# A minibinder against the helices and loops of tail protein X

The target is bacterial tail protein X, or possibly one domain of it: MIEYVTRDFDRWDSIAYRVYGDPYLYEPIMLANPEYMHKLWFPSGVKLKIPILYIEEPQEVEPPWMVD

The starting design is a 93-residue minibinder: SSYYSGNGMKLDKKQEIVEIRVPTNKKYKKSDTVTVYLATEKGNVKKITLSADDVEIISENEVLIKIDRDKYKPYLEPPDGEELFVNIFIRAN

Backbone model:
């Protein structure tokens, strides 16, 4: 988790865009901050918990022919 | 890929069927998961996973979410007459 401090007139989608690069990816942020889920927009200074998201694919052992 | 729409919409307490238009960046399929979060100003949150019967396709980029009050009544009656706010997420497959 990291912390994000809102800016005036922030919305869930603008926050997701700033922290993840994807304005559609704000469901994890809402779930980490359920006390704010009712809000449409934010004043400045609200501290939000931002989950660290990993798109983890299973790491495969590299084939022998790809050894550096 | 995930897609979704709609946040912070206040629920009209008098509607027997709450209808919400949701724009989508992909065509909705019945295999997609539609999740509704119902939140109060006090931070109480309830989650509903809708069935395909609750979703009407308007176009390739828009659906109509129909939340029948009788079907989902326990989720739609917050304590003490609190206002209820709806957030909808649609996730592919």
């Amino acid at each position: 988790m990291i912390e994000y401090v809102t800016r005036d007139f922030d919305r869930w989608d603008s926050i997701a865009y700033r922290v993840y690069g994807d304005p559609y990816l704000y469901e994890p942020i809402m779930l980490a901050n359920p006390e704010y889920m009712h809000k449409l927009w934010f004043p400045s200074g609200v501290k939000l918990k931002i989950p660290i998201l990993y798109i983890e694919e299973p790491q495969e052992v590299e084939p022998p022919w790809m050894v550096d | 890929s995930s897609y979704y729409s709609g946040n912070g919409m206040k629920l009209d307490k008098k509607q027997e069927i709450v209808e919400i238009r949701v724009p989508t960046n992909k065509k909705y399929k019945k295999s997609d998961t539609v999740t509704v979060y119902l939140a109060t100003e006090k931070g109480n949150v309830k989650k509903i996973t809708l069935s395909a019967d609750d979703v009407e396709i308007i176009s390739e980029n828009e659906v109509l979410i129909k939340i029948d009050r009788d079907k989902y009544k326990p989720y739609l009656e917050p304590p003490d007459g609190e206002e209820l706010f709806v957030n909808i997420f649609i996730r592919a497959n």

The binder lays its strands across a patch of target helices and loops. On the helical part, binder Y37 (strand 3) hydrogen-bonds to target E27 and lies against L31 and M37, while binder F89 (strand 7) covers target Y26, E27 and M30. Binder N87 hydrogen-bonds to the backbone of target M37, and binder R91 forms a salt bridge with target E27. On the loops, binder Y4 meets target Y24, and binder A39, E41 and F85 surround target H38.

Every structure and outcome here is a prediction, with no binding measurements involved. Each step modifies the current lead, meaning the best design so far, and its substitutions carry forward only if it takes over as lead.

## Strands 1, 3 and 7

Step 1 makes N7A and Q15K, and comes out about level with the start by the score. Binder position 7 only grazes target R11 with either side chain, and loop position 15 has no lasting target contact. The pose shifts and binder V45 leaves target P34, with no net benefit.

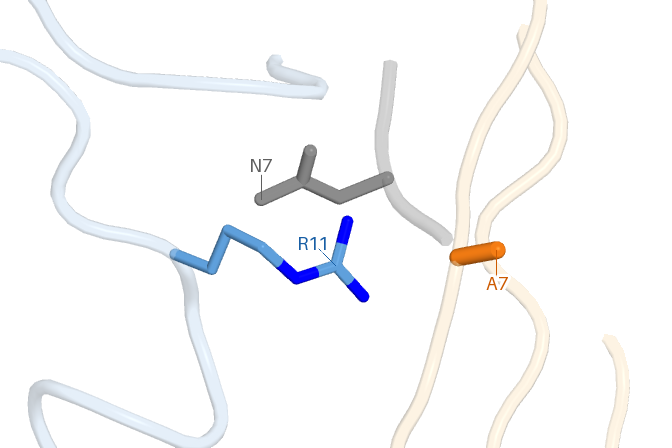
N7A near target R11, with the old binder overlaid on the new pose, the old side chain gray, the new one orange and the target blue. Here and below, any dashes link polar atoms that lie close in one sampled model; the discussion ignores those that don't recur across predictions.

Step 2, Y37N, is far inferior by the score. The tyrosine supplies both a hydrogen bond to target E27 and a broad ring against L31 and M37. Asparagine is probably too short and polar to do both jobs, and the variant has no reliable predicted placement.

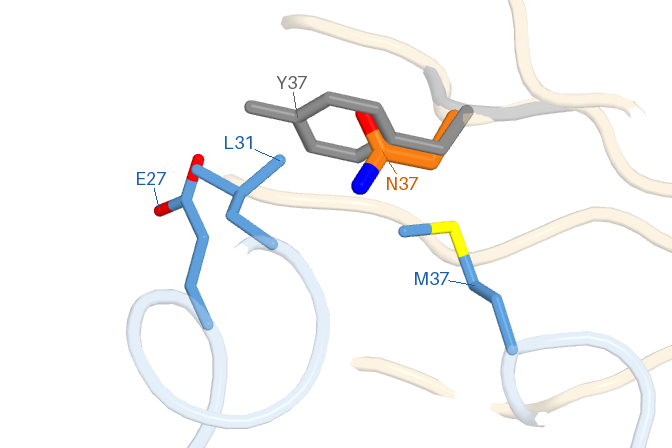
Y37N overlaid on the earlier pose, with target E27, L31 and M37.

Step 3, G8N, is superior by the score and becomes the current lead. The glycine in strand 1 makes no lasting contact, whereas asparagine hydrogen-bonds to target R11 and rests against L40. An amide oxygen is a good acceptor for arginine, so this plausibly adds an anchor on the target's loops. Elsewhere, binder Y3 gains packing and a hydrogen bond with target E27, and binder Y37 reaches target M30, although binder V45 loses target P34.

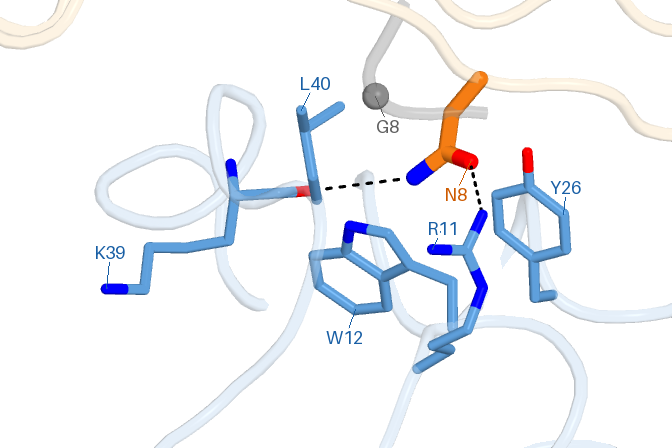
G8N among target R11, W12, Y26, K39 and L40, with the old binder overlaid on the new pose.

With F85T, step 4 roughly ties the current lead and is not kept. The phenylalanine in strand 7 lies against target H38 and L40. Threonine gives up L40 but stays on H38 and hydrogen-bonds to its backbone, while binder K10 picks up target L40. These gains seem to balance the loss of the ring.

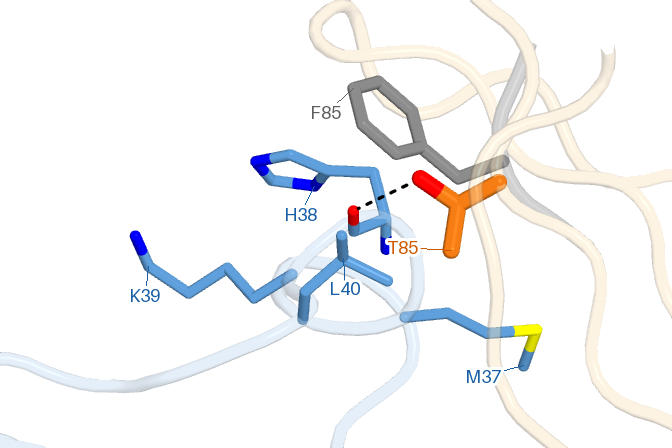
F85T beside target M37, H38, K39 and L40.

Step 5 combines Y4P, N8H, Y37F and F89L, and the result is far inferior by the score, with no dependable pose. Binder Y37 loses the hydroxyl used to bond to target E27, N8 loses the amide that meets target R11, and F89 loses its ring over the helical patch. Binder Y4 only brushes target Y24 in the current lead, but proline could disrupt its strand. Any of these might be responsible.

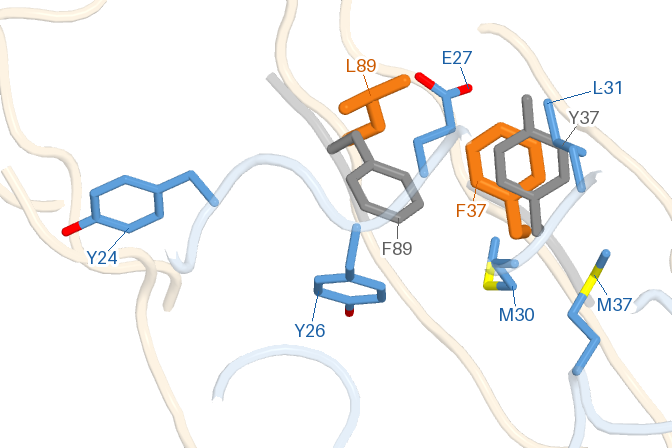
Y37F and F89L overlaid on the earlier pose, with target Y26, E27, M30, L31 and M37.

S1T, N25Q, E41Q and F89Y make step 6 far inferior by the score. Beforehand, the three loop residues lie by target L25, Y24 and H38 respectively; afterwards, the complex cannot be modelled with confidence. The added hydroxyl at binder position 89 may fit poorly against target Y26, E27 and M30, but its effect is not isolated.

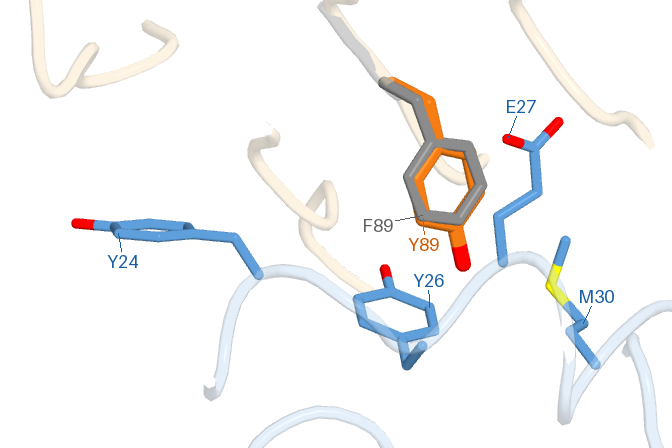
F89Y overlaid on the earlier pose, with target Y24, Y26, E27 and M30.

## Strand 1 and the loop around binder position 25

Step 7, K27P, leaves the score essentially unchanged, and the current lead stays. Neither residue at this binder loop position holds a contact with the target, which probably explains the tolerance.

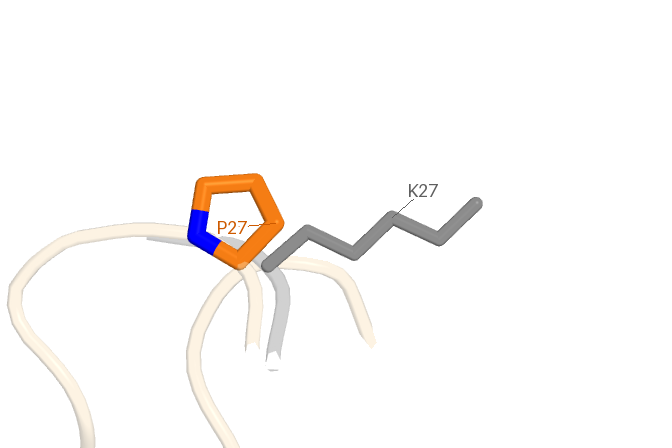
K27P, with no target residue close enough to draw.

Step 8 brings G6N, N7D, N8G and N25A, and is inferior by the score. Binder D7 gains a salt bridge with target R11, but G8 loses the hydrogen bond to that arginine and most of its contact with target L40. Binder A25 leaves target Y24, and binder N6 only skims target Y26. The pose shifts, and the binder also loses the bond from Y3 to target E27, along with the packing of Y37 on target M30 and F85 on target L40. The decline is consistent with undoing step 3, though the other substitutions may contribute.

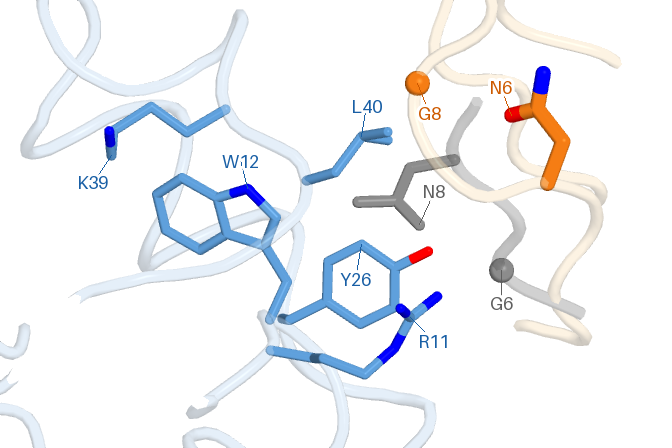
N8G and G6N with target R11, W12, Y26, K39 and L40.

In step 9, N7E alone is far inferior by the score. The asparagine makes only glancing contact with target Y26, and the glutamate variant cannot be placed reliably. The contacts don't explain this, especially since alanine is tolerated here in step 1 and aspartate pairs with target R11 in step 8.

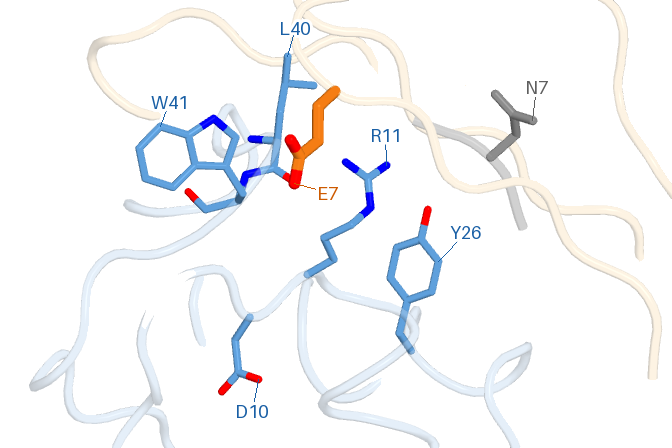
N7E overlaid on the earlier pose, with target D10, R11, Y26, L40 and W41.

## The surface around target Y24, Y26 and E27

Step 10 pairs S5Y with F89L and is far inferior by the score, leaving the pose uncertain. Binder S5 is a small residue at the fringe of target Y24, so tyrosine may crowd that spot. Leucine remains hydrophobic but lacks the flat face that binder F89 presents to target Y26, E27 and M30. F89L also appears in step 5, making it a suspect, though neither step tests it alone.

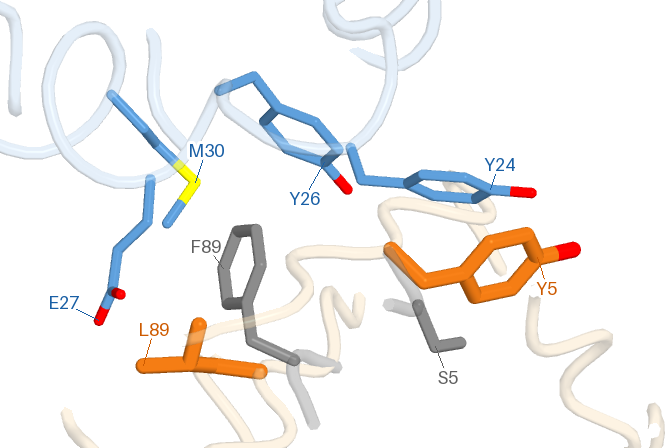
F89L and S5Y overlaid on the earlier pose, with target Y24, Y26, E27 and M30.

Y3N, M9V, A39F and F89V leave step 11 far inferior by the score. No trustworthy complex emerges, so only the old contacts offer clues. The binder loses the Y3 ring on target Y24, L25 and E27 as well as the F89 ring, while adding bulk where A39 fits against target M37 and H38. Lost packing and crowding are both plausible. Binder M9 has little contact to lose, just a light touch on target L40.

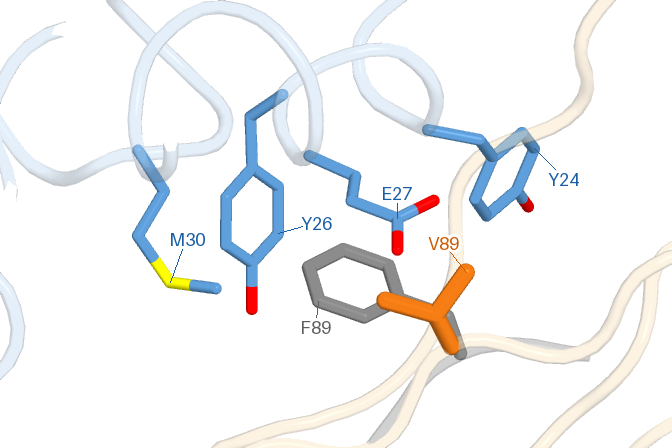
F89V overlaid on the earlier pose, with target Y24, Y26, E27 and M30.

Step 12 makes Y3F, G6F, E41A and F85M, which together are inferior by the score. Without its hydroxyl, binder F3 loses the hydrogen bond to target E27 and packs only against Y24. Despite its size, binder F6 hardly reaches target Y26. Binder A41 and M85 both stay on target H38, but M85 misses target L40.

Binder N8 also trades target R11 for the backbone of H38. New contacts from binder S5 to target Y26 and from binder R91 to target E27, the latter a salt bridge, apparently fail to compensate.

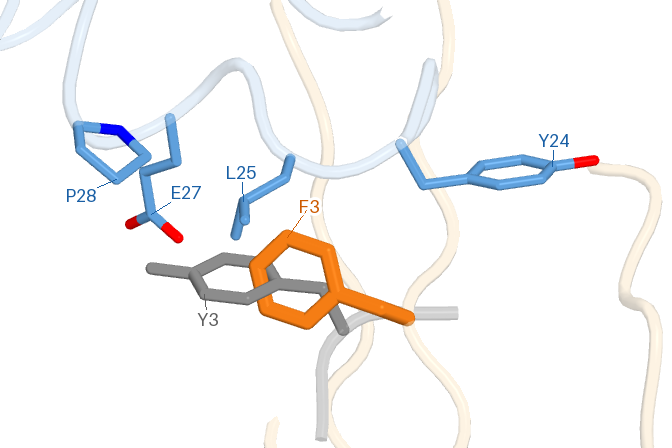
Y3F beside target Y24, L25, E27 and P28.

Step 13, with Y3M, S5N, G6K and E41K, is far inferior by the score and yields no convincing pose. Methionine cannot reproduce the bond from binder Y3 to target E27. Binder positions 5 and 6 grow beside target Y24, and the charge against target H38 is reversed, so the cause cannot be narrowed down.

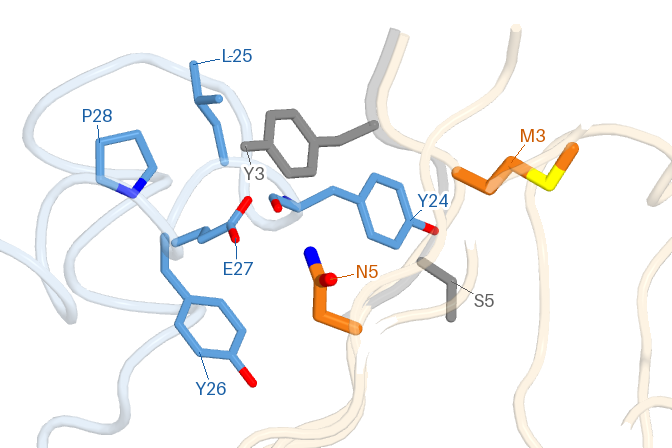
Y3M and S5N overlaid on the earlier pose, with target Y24, L25, Y26 and E27.

For step 14, S5N, G6H, Y37Q and E41N give a design far inferior by the score, with its placement unresolved. Glutamine can hydrogen-bond, but lacks the ring that binder Y37 spreads over target M30, L31 and M37. That reading agrees with step 2, although the changes next to target Y24, Y26 and H38 could also matter.

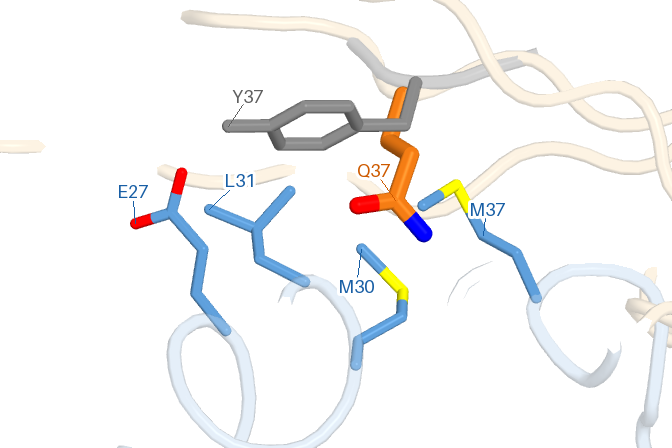
Y37Q overlaid on the earlier pose, with target E27, M30, L31 and M37.

Step 15 combines S5A, G6A, N25K and F85T, and is far superior by the score, becoming the current lead. Binder A6 now nestles against target Y24 and Y26, which glycine only grazes. Its methyl group plausibly fills a small gap, and alanine also restricts backbone flexibility. Binder A5 remains marginal to target Y24, while binder K25 preserves the loop's packing on that ring.

Binder T85 again bonds to the backbone of target H38, this time retaining L40, which binder K10 also contacts. Since F85T alone is neutral, the gain presumably needs one or more of the other substitutions. G6A is the most visible candidate, but it is not isolated.

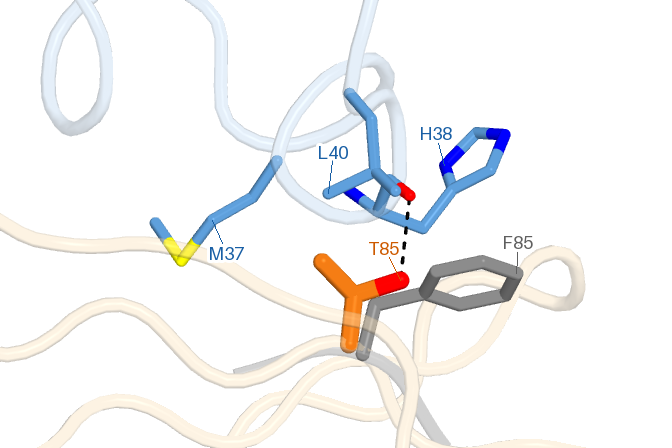
F85T with target M37, H38 and L40.

## The helical patch and the loop at target H38 and L40

Step 16 introduces Y3R, K10P, Y37N and T40V, and is far inferior by the score, with no reliable complex. Both binder tyrosines that bond to target E27 are gone, and Y37N is already damaging alone in step 2. Proline may also distort strand 1 where binder K10 meets target H38 and L40. Binder T40 has only a faint contact with target H38 to lose.

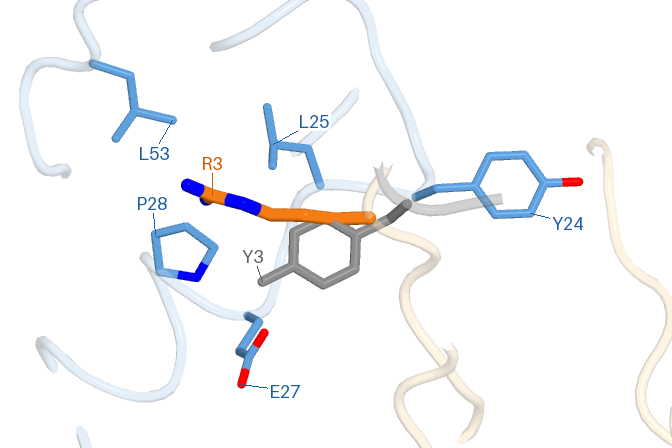
Y3R overlaid on the earlier pose, with target Y24, L25, E27, P28 and L53.

With Y3M, A6I, Y37M and F89H, step 17 is far inferior by the score, and its pose is doubtful. The methionines keep some hydrophobic bulk but cannot donate the tyrosines' hydrogen bonds to target E27. Isoleucine may be too large beside target Y24 and Y26, and histidine offers target M30 a smaller, more polar ring. Their effects cannot be separated.

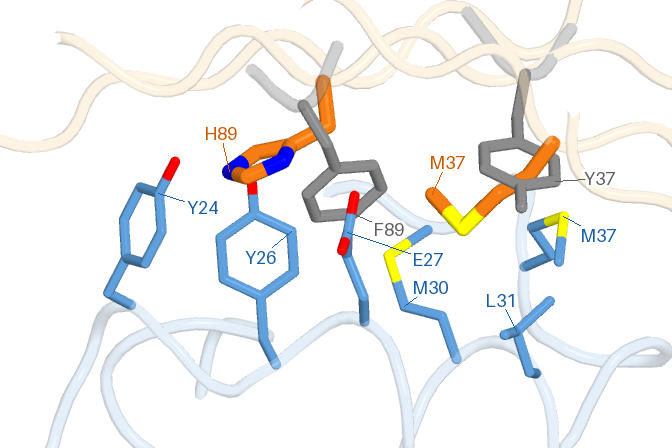
Y37M and F89H with target Y24, Y26, E27, M30, L31 and M37.

K10L and P78A make step 18 superior by the score, and both join the current lead. Binder L10 gives up the lysine's hydrogen bond to the backbone of target H38 but stays against L40, where a nonpolar partner may suit better. Binder loop position 78 has no lasting target contact before or after, though an indirect contribution remains possible.

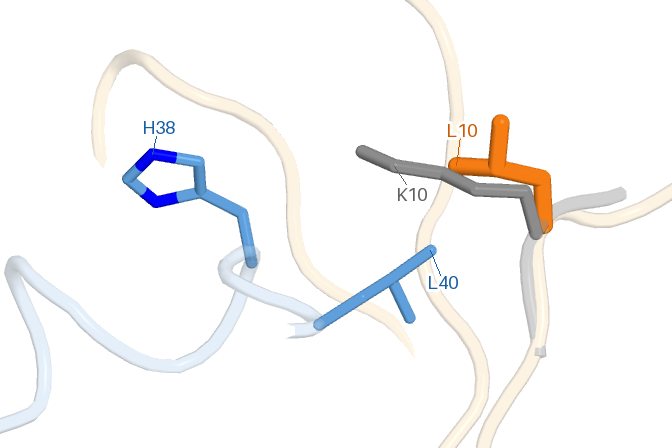
K10L next to target H38 and L40.

Step 19 makes A6K, E41D, N87L and F89W, and is far inferior by the score, without a credible pose. Leucine cannot form the side-chain hydrogen bonds that binder N87 offers to target Y26 and the backbone of M37. Lysine and tryptophan may overfill the spaces beside target Y26, while aspartate shortens the reach toward target H38. No single cause is established.

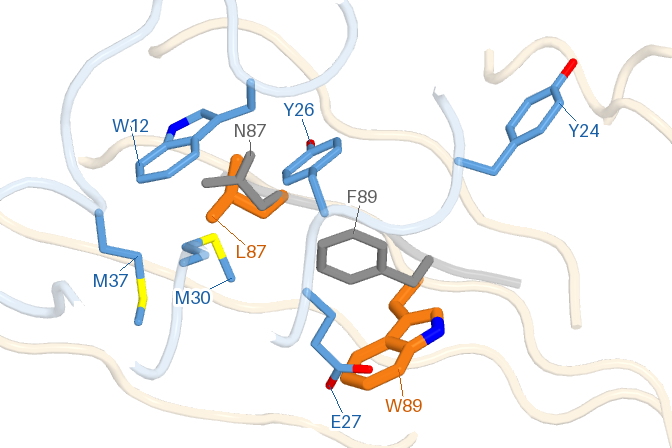
N87L and F89W overlaid on the earlier pose, with target Y26, E27, M30 and M37.

## The whole interface

The best design comes from step 18 and is far superior to the start by the score. It carries S5A, G6A, G8N, K10L, N25K, P78A and F85T.

Its sequence is: SSYYAANNMLLDKKQEIVEIRVPTKKKYKKSDTVTVYLATEKGNVKKITLSADDVEIISENEVLIKIDRDKYKPYLEAPDGEELTVNIFIRAN

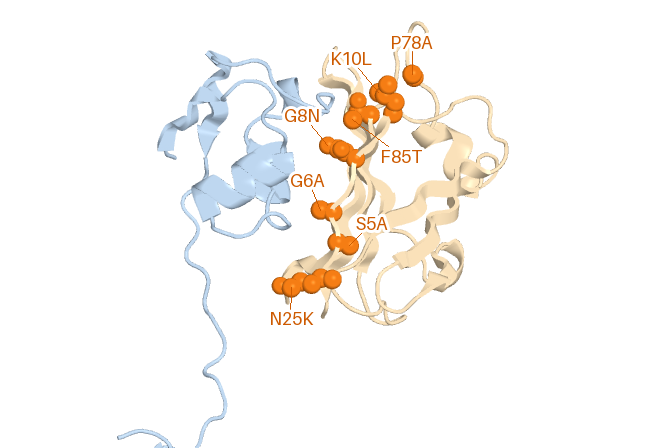
The final complex, with the target pale blue, the binder pale orange and side chains that differ from the start as orange spheres.

The predictions favor aromatic cover over the target's helical patch. Binder Y3 and Y37 both hydrogen-bond to target E27 while packing on its neighbours, and binder F89 covers target Y26 and M30. Beside them, binder N87 bonds to target Y26 and the M37 backbone. The evidence is firmest for Y37, since the others change only in combinations.

On the target's loops, the predictions favor asparagine at binder position 8 for target R11 and, less certainly, leucine at position 10 for target L40. Threonine or phenylalanine suits binder position 85 against target H38. The best design also keeps small side chains at close approaches, with binder A6 against target Y24 and Y26, and binder A39 against target M37 and H38.

For predicted binding, avoid replacing binder Y37 or putting glutamate at position 7. The combined steps also argue against replacing binder Y3, N87 or F89, enlarging positions 5, 6 or 39 much beyond alanine, or placing proline in strand 1.